The target is guanylate kinase from Bacteria, possibly shown as a single domain of the protein.

Target sequence: MSAKTSKFAKKGLIIVTSAPSGAGKTTICRKLLKRLENTVASVSVTTRKPRGQEKNSKDYFFVSDKIFRNMASRNEFAEWALVHGHYYGTPKKLLENTINRGKNIILVIDVQGGEKIKKLYPGEVFVFIVPPSKKALRQRLIKRAQDSSTTIDMRLRNAEKEMSYARDYDYLVVNDKIDEAVNKVIAIVTAEKCRITRMPDSQLKLR

Starting binder, 76 residues: MDEDKEQLRDLMRALGKMMSREYQEFLQEIKGYSPAERRRLIRDYDREMRSFEKSMEKLLKDFGLEEEFDDFFPRV

Modelled complex:
Amino acid sequence: MSAKTSKFAKKGLIIVTSAPSGAGKTTICRKLLKRLENTVASVSVTTRKPRGQEKNSKDYFFVSDKIFRNMASRNEFAEWALVHGHYYGTPKKLLENTINRGKNIILVIDVQGGEKIKKLYPGEVFVFIVPPSKKALRQRLIKRAQDSSTTIDMRLRNAEKEMSYARDYDYLVVNDKIDEAVNKVIAIVTAEKCRITRMPDSQLKLR
Amino acid sequence: MDEDKEQLRDLMRALGKMMSREYQEFLQEIKGYSPAERRRLIRDYDREMRSFEKSMEKLLKDFGLEEEFDDFFPRV
């Protein structure tokens, strides 16, 4: 039986991943995309300029503030937020078209965006990724930046605030070893795809 | 402004390329179905894509670029 030939075909999952800075959510997403079948990453719209070798339509859809505000006023986003001085938004129709075709979609978004997605799609998959300890996070922040100890302390405080959103998510995944964290997310996705409430009636019938 | 228009063209060009690629992938995915099932699946796909394309056409219109819509979203 093929889900694609049924008018009750199974929708794909929305997989929301959020993490404090330095917890490795982008790397986890990249590895997930290599291992999860029938899964894509959401390409956000942003008003920041491309960095390095980032490409339009691959990393982000890069737009001006004017274009972004026009899209926001037309309700083209499932969620959008101001993050570190730049706007980011998730295109709603592309998101919905993806899952309606039976493909899973990974959203790599901050906790503000995660909260908004939870309100629109409360039955989807919400994963919070954390470092193994405050010490490990500090070491990762020092390694990535030449910031003063005062600036690093501020980033750690911001990460603790972000941690307060973890209880609003469905799953906590500790990223100590990257491949183990990826395995846990894959297990979560696999289990969620087996929920009876996601099955079309045709899939519940014995042949 | 011309810079905003060119950025919007870049966005539409990127979206058009992405949608064309995704349509070809979709056609490959449904090759194993009967002709009647393929026609239905294509009809459903086209309906959803038209909804998205209408949103993009309105965005283009707000920037005075509505006549360029078919350059980005040609009918196949």

Every structure and every verdict below comes from a computer model; none has been measured in the laboratory.

The first mutant carries Y33->A and S55->E, and it is predicted to bind far worse than the starting design, which stays as the reference. The binder's Y33 sits in the loop between its first two helices and has no steady contact with the target, while S55, on the second helix, rests against the target's K93. In the mutant the model settles on no reliable arrangement, so the surroundings of A33 and E55 cannot be read. A glutamate near a lysine is no obvious fault, and the contacts leave the loss unexplained.

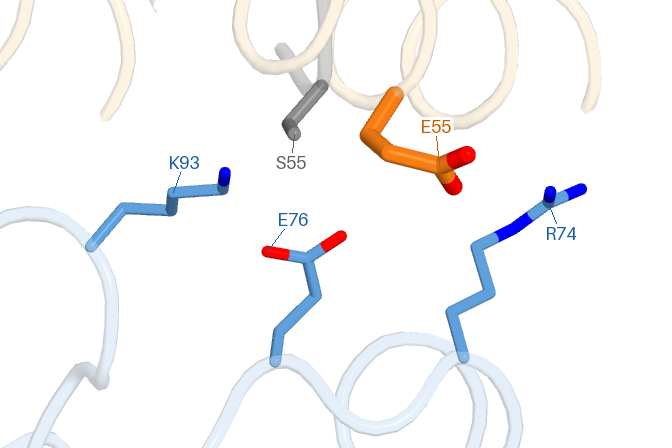
Close-up of S55->E, with the old side chain in gray, the new one in orange and the target's R74, E76 and K93 in blue. Each close-up shows one of several predicted models, with close polar atoms joined by dashes; some don't hold up in repeat predictions, and the text doesn't count them.

Y33->F and L41->R come next, and this mutant scores below the reference, which is kept. In the reference neither Y33 nor L41, on the binder's second helix, holds a steady contact with the target. In the mutant F33 only grazes the target's K4, and R41 only grazes K4 and T5. Contacts this slight do not account for the loss, and the pair does not show which substitution causes it.

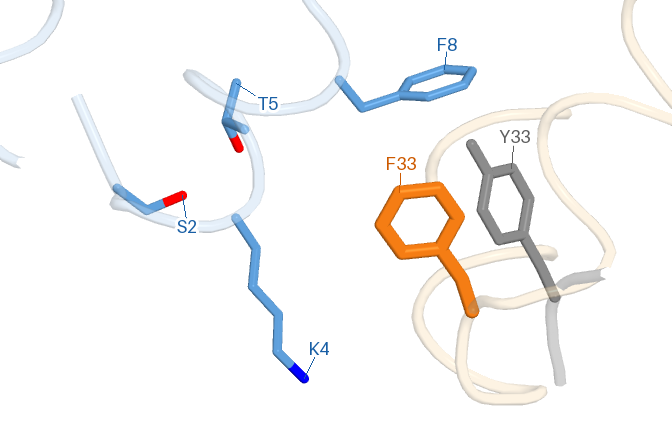
Close-up of Y33->F with the target's S2, K4, T5 and F8.

The third mutant combines Q7->R with L41->V, and the modelled interaction is about as strong as before, so the reference does not change. On the binder's first helix, the side chain of Q7 hydrogen-bonds to the backbone of the target's S64 and lies against that residue. R7 gives this up for loose contact with the target's F62, V63, S64 and I67. Position 41 has no steady contact as leucine or as valine. The lost hydrogen bond is perhaps offset by the longer arginine still reaching the same patch.

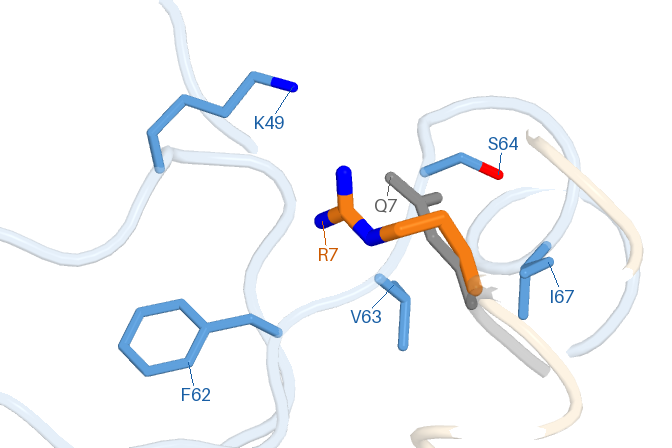
Close-up of Q7->R with the target's K49, F62, V63, S64 and I67.

With E25->V and F52->D, the modelled interface deteriorates, and the reference stands. E25, on the binder's first helix, forms a salt bridge with the target's K103; V25 instead lies against R101. F52, on the second helix, covers the target's K93 and L94; D52 keeps K93, now through a salt bridge, but loses L94. The whole pose shifts as well: L15 leaves the target's F61 and D4 leaves K66, while D10 gains a hydrogen bond to N56. A likely part of the problem is that a small charged side chain cannot replace phenylalanine's nonpolar contact with L94, though E25->V may share the blame.

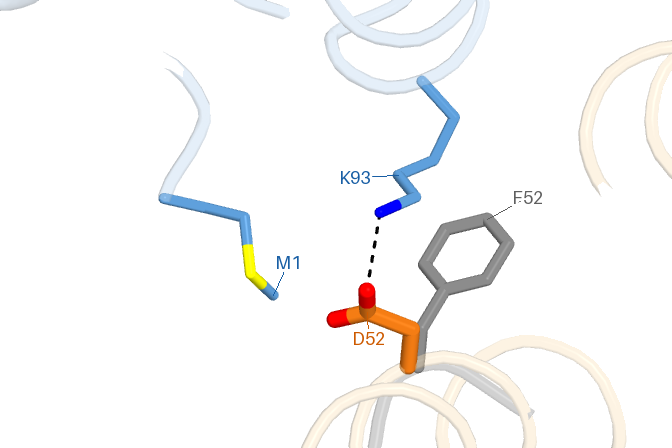
Close-up of F52->D with the target's M1 and K93, the old binder laid onto the new pose.

Q7->R returns in the fifth mutant, this time beside Y45->F, and the pair is predicted to bind better than the reference, whose place it takes. The side chain of R7 now hydrogen-bonds to the backbone of the target's F62 and rests on V63, despite having the like-charged K49 nearby. On the binder's second helix, F45 keeps the contact that Y45 makes with the target's R101. This suggests that the aromatic ring matters there more than the hydroxyl. Q7->R brought no clear change beside L41->V, which hints at a contribution from Y45->F without proving it.

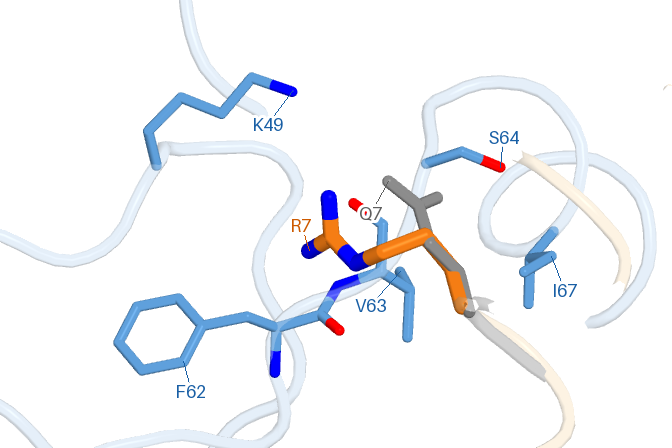
Close-up of Q7->R, here paired with Y45->F, with the target's K49, F62, V63, S64 and I67.

D4->E and A14->Q, both on the binder's first helix, form the next mutant, which is computed to be unfavorable; the reference is retained. D4 hydrogen-bonds to the target's S64 and also lies against K66. E4 keeps the hydrogen bond but loses K66. A14 rests on the target's F61, whereas Q14 turns to S57, touching it and hydrogen-bonding to it. Exchanging a nonpolar contact with F61 for a polar one with S57 may be a poor bargain, but the change at position 4 cannot be ruled out.

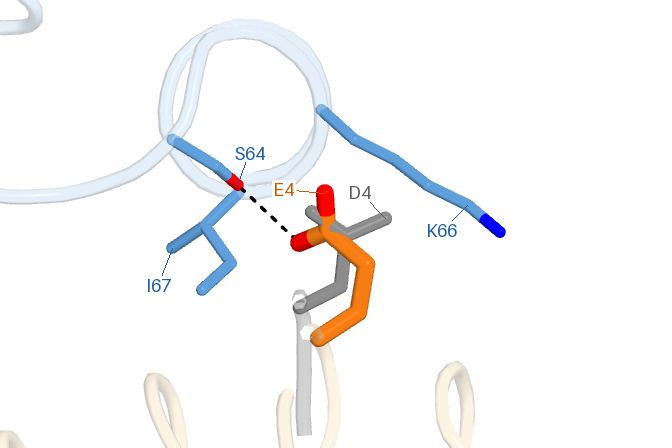
Close-up of D4->E with the target's S64, K66 and I67.

F52->L and D62->K, both on the binder's second helix, leave the predicted binding about level with the reference, which remains in use. L52 keeps the contacts of F52 with the target's K93 and L94, so a nonpolar side chain of either shape seems to serve. D62 hydrogen-bonds to the target's N70 and forms a salt bridge with R74; K62 loses both and merely brushes N70. The contacts do not show why that loss costs so little.

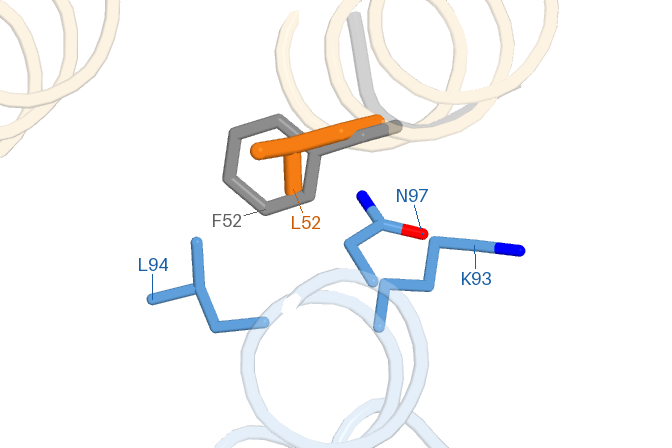
Close-up of F52->L with the target's K93, L94 and N97.

The mutant with L41->M and K58->E scores below the reference and is dropped. In the current reference L41 lies against the target's F8, a contact that M41 does not hold. K58, also on the binder's second helix, only brushes the target's R74, and so does E58, although its charge is now opposite. Elsewhere, the binder's E29 even gains a salt bridge with the target's R101. Taken together, these contacts do not clearly explain the drop.

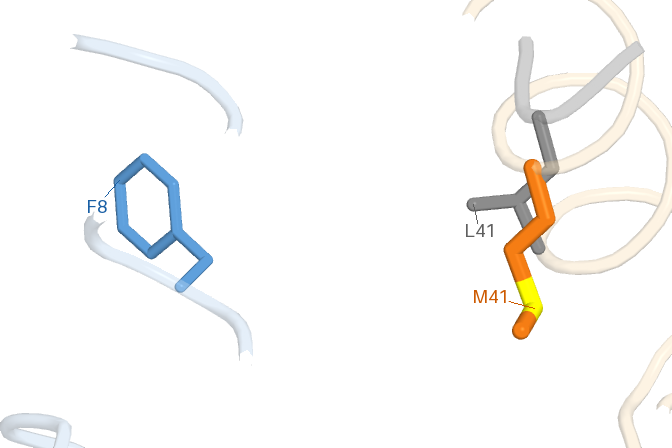
Close-up of L41->M with the target's F8.

In the ninth mutant, E22->N on the binder's first helix joins L41->R on the second, and the modelled interface improves; this mutant becomes the reference. E22 has a salt bridge with the target's R101, while N22 only brushes that residue. R41 gives up F8 and grazes the target's A9. In compensation, the binder's E25 and E29 both form salt bridges with R101, and E48 exchanges its packing against the target's N97 for a hydrogen bond. R101 thus keeps acidic partners, which may be why losing E22 does no evident harm. L41->R was also present in a weaker mutant, beside Y33->F, so its own effect remains open.

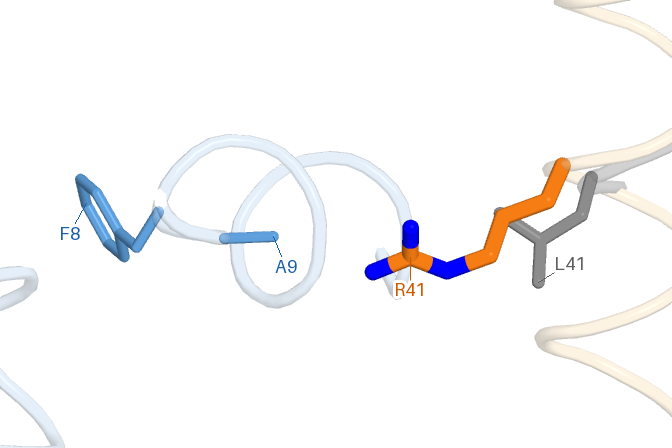
Close-up of L41->R with the target's F8 and A9.

E25->W and F45->L make up the following mutant, and the modelled interaction becomes far weaker, so the reference holds. E25 has a salt bridge with the target's R101; W25 lies against A9, N100 and R101 instead. F45 also rests on R101, but L45 finds no steady contact. The pose shifts, and the binder's L15 loses the target's F61 while L11 loses V63. One plausible reading is that R101 is better served by a negative charge and an aromatic ring than by the replacements, though the two effects cannot be separated.

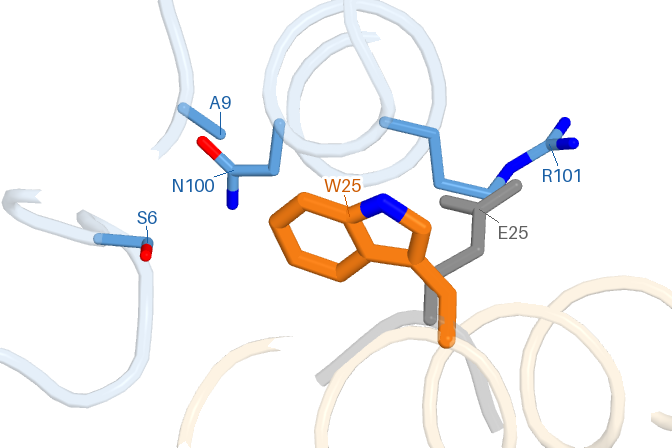
Close-up of E25->W with the target's S6, A9, N100 and R101, the old binder laid onto the new pose.

L15->M and M18->Y are neighboring substitutions on the binder's first helix, and together they are computed to be favorable, giving a new reference. L15 touches the target's F61; M15 reaches both F61 and L94. M18 already touches those same two residues, and Y18 continues to do so, now with an aromatic ring. The binder's A14 also gains contact with the target's S57. Larger nonpolar and aromatic surfaces probably suit F61 and L94, but the pair does not reveal which substitution matters more.

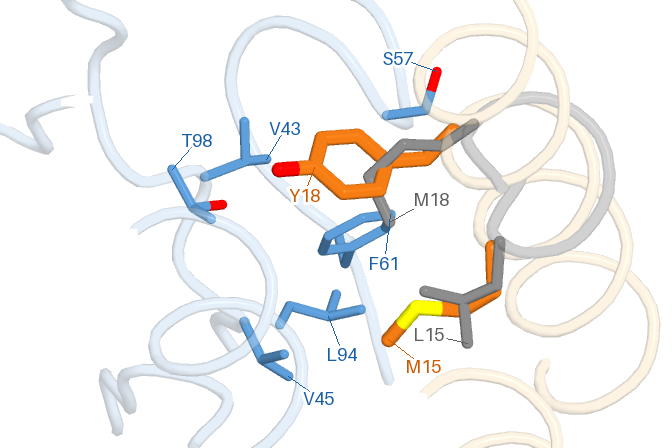
Close-up of L15->M and M18->Y with the target's V43, V45, S57, F61, L94 and T98.

A mutant with A14->V and R40->Q is predicted to bind worse, and the reference is unchanged. V14 touches the same target residues as A14: N56, S57 and F61. R40, on the binder's second helix, only grazes the target's T5, and Q40 has no steady contact at all. The binder's R7 also comes close to the like-charged K49, but it did so in an earlier, favorable mutant too. The contacts offer no convincing cause.

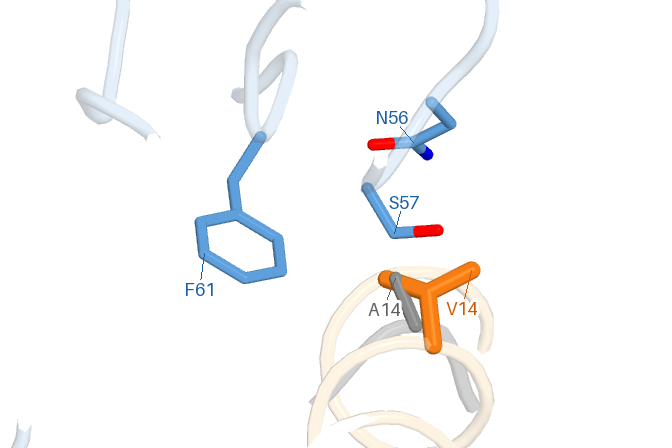
Close-up of A14->V with the target's N56, S57 and F61.

E53->K and K58->R, on the binder's second helix, produce no clear change in the modelled interaction, and the reference stays. Neither E53 nor K53 has a steady contact with the target. K58 brushes the target's R74, and R58 sits near it with the same charge. Since neither site has a strong contact to lose, the small effect is unsurprising.

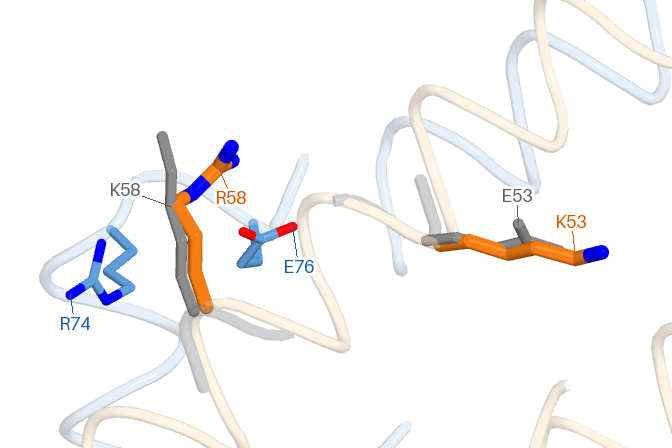
Close-up of K58->R and E53->K with the target's R74 and E76.

Next, A14->Q is tried again, now with E48->Q, and the mutant scores level with the reference, which is kept. This time Q14 retains all the contacts of A14, with the target's N56, S57 and F61. E48, on the binder's second helix, hydrogen-bonds to the target's N97 and N100; Q48 keeps N100 but loses N97. Asparagine is uncharged, so a neutral partner that can still hydrogen-bond may be enough here.

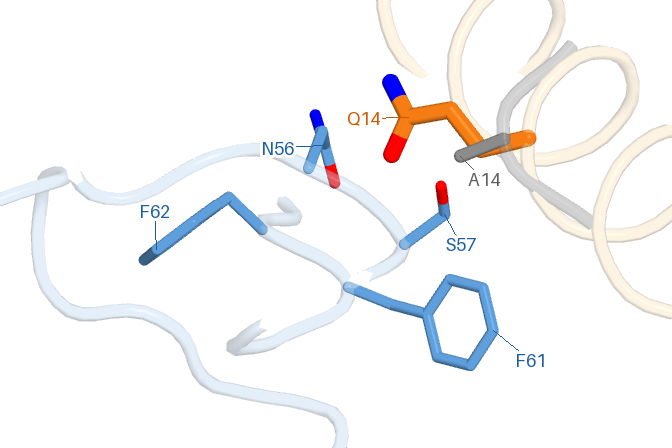
Close-up of A14->Q with the target's N56, S57, F61 and F62.

K17->E and S55->E together leave the modelled interface much as it was, and the reference is not replaced. K17, on the binder's first helix, brushes the target's S57, and E17 brushes N56 and S57. S55 hydrogen-bonds to the target's E76 and lies against K93. E55 gains a salt bridge with K93 but places its negative charge near that of E76, so attraction and repulsion may roughly cancel. That S55->E is tolerated here shifts some suspicion for the first mutant's large loss onto Y33->A, although the background has since changed.

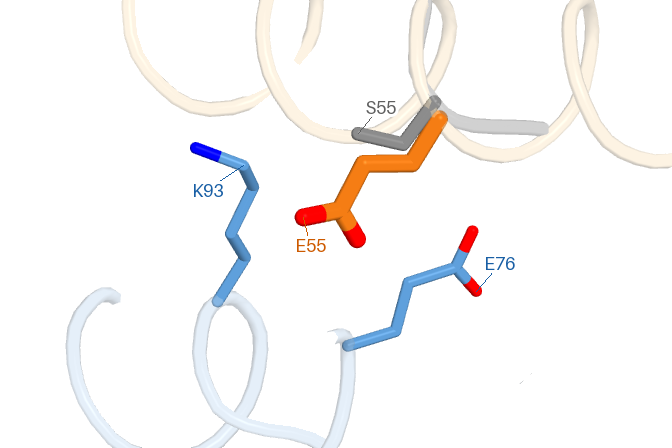
Close-up of S55->E, here paired with K17->E, with the target's E76 and K93.

M15->L, on the binder's first helix, and E37->L, on its second, give a mutant predicted to bind about as well as the reference, which is retained. L15 keeps the target's F61 but loses L94. E37 has no steady contact, and L37 only grazes the target's K4. The backbone of the binder's S51 gains a hydrogen bond to the target's K93, and S55 gains one to K93 as well. Leucine still offers F61 a nonpolar surface, which may be why the change costs little.

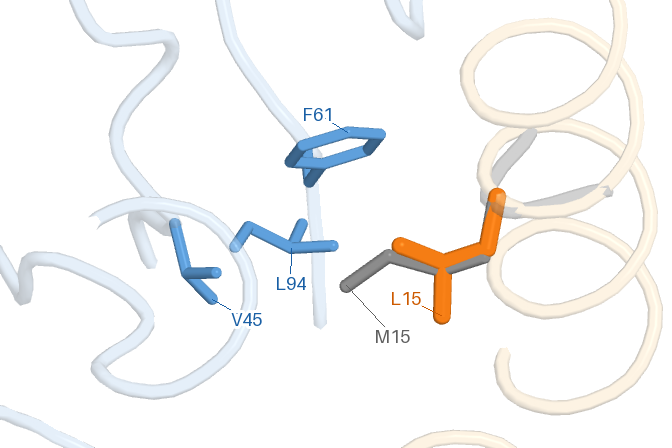
Close-up of M15->L with the target's V45, F61 and L94.

The best design is therefore the mutant that introduced L15->M and M18->Y, which also carries Q7->R, Y45->F, E22->N and L41->R. It is predicted to bind far better than the starting design.

Final binder: MDEDKERLRDLMRAMGKYMSRNYQEFLQEIKGYSPAERRRRIRDFDREMRSFEKSMEKLLKDFGLEEEFDDFFPRV

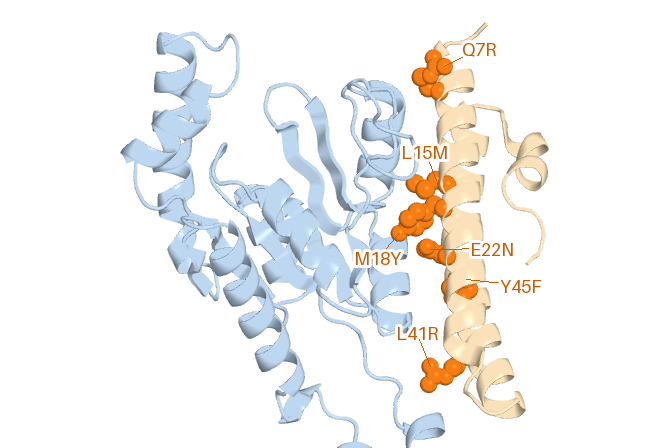
The whole final complex, with the target in pale blue, the binder in pale orange and the side chains that differ from the start shown as orange spheres.

What this target wants, according to the predictions, is a nonpolar core with charged and polar contacts around it. On the binder's first helix, L8, L11, M15, Y18 and M19 cover the target's I67, F61, V63 and L94. On the second, F52, L59 and F63 cover K93, L94, N70, M71, K66 and I67. Position 15 accepts leucine or methionine, and position 52 appears to accept phenylalanine or leucine; aspartate at 52 appears only in a weaker mutant.

The target's R101 and K103 favor acidic partners, supplied by E25 and E29, with an aromatic side chain at position 45 also resting on R101. Both mutants that removed E25 lose ground, though each carried a second change. D4 reaches S64 and K66, and is best left alone until tested by itself. Position 48 needs hydrogen-bonding ability more clearly than it needs charge, and position 55 tolerates serine or glutamate beside K93 and E76. D62 makes attractive contacts with N70 and R74, yet its replacement by lysine changed little, so its importance is uncertain.

The predictions also advise caution away from the contacts. Both mutants altered at Y33 score lower, although that residue barely meets the target. At position 14, small alanine is the safest choice: glutamine gave mixed results, and valine appeared only in a weaker mutant. Above all, they favor keeping the nonpolar cover over F61 and L94 and the acidic side chains near R101, and testing paired substitutions singly before crediting either one.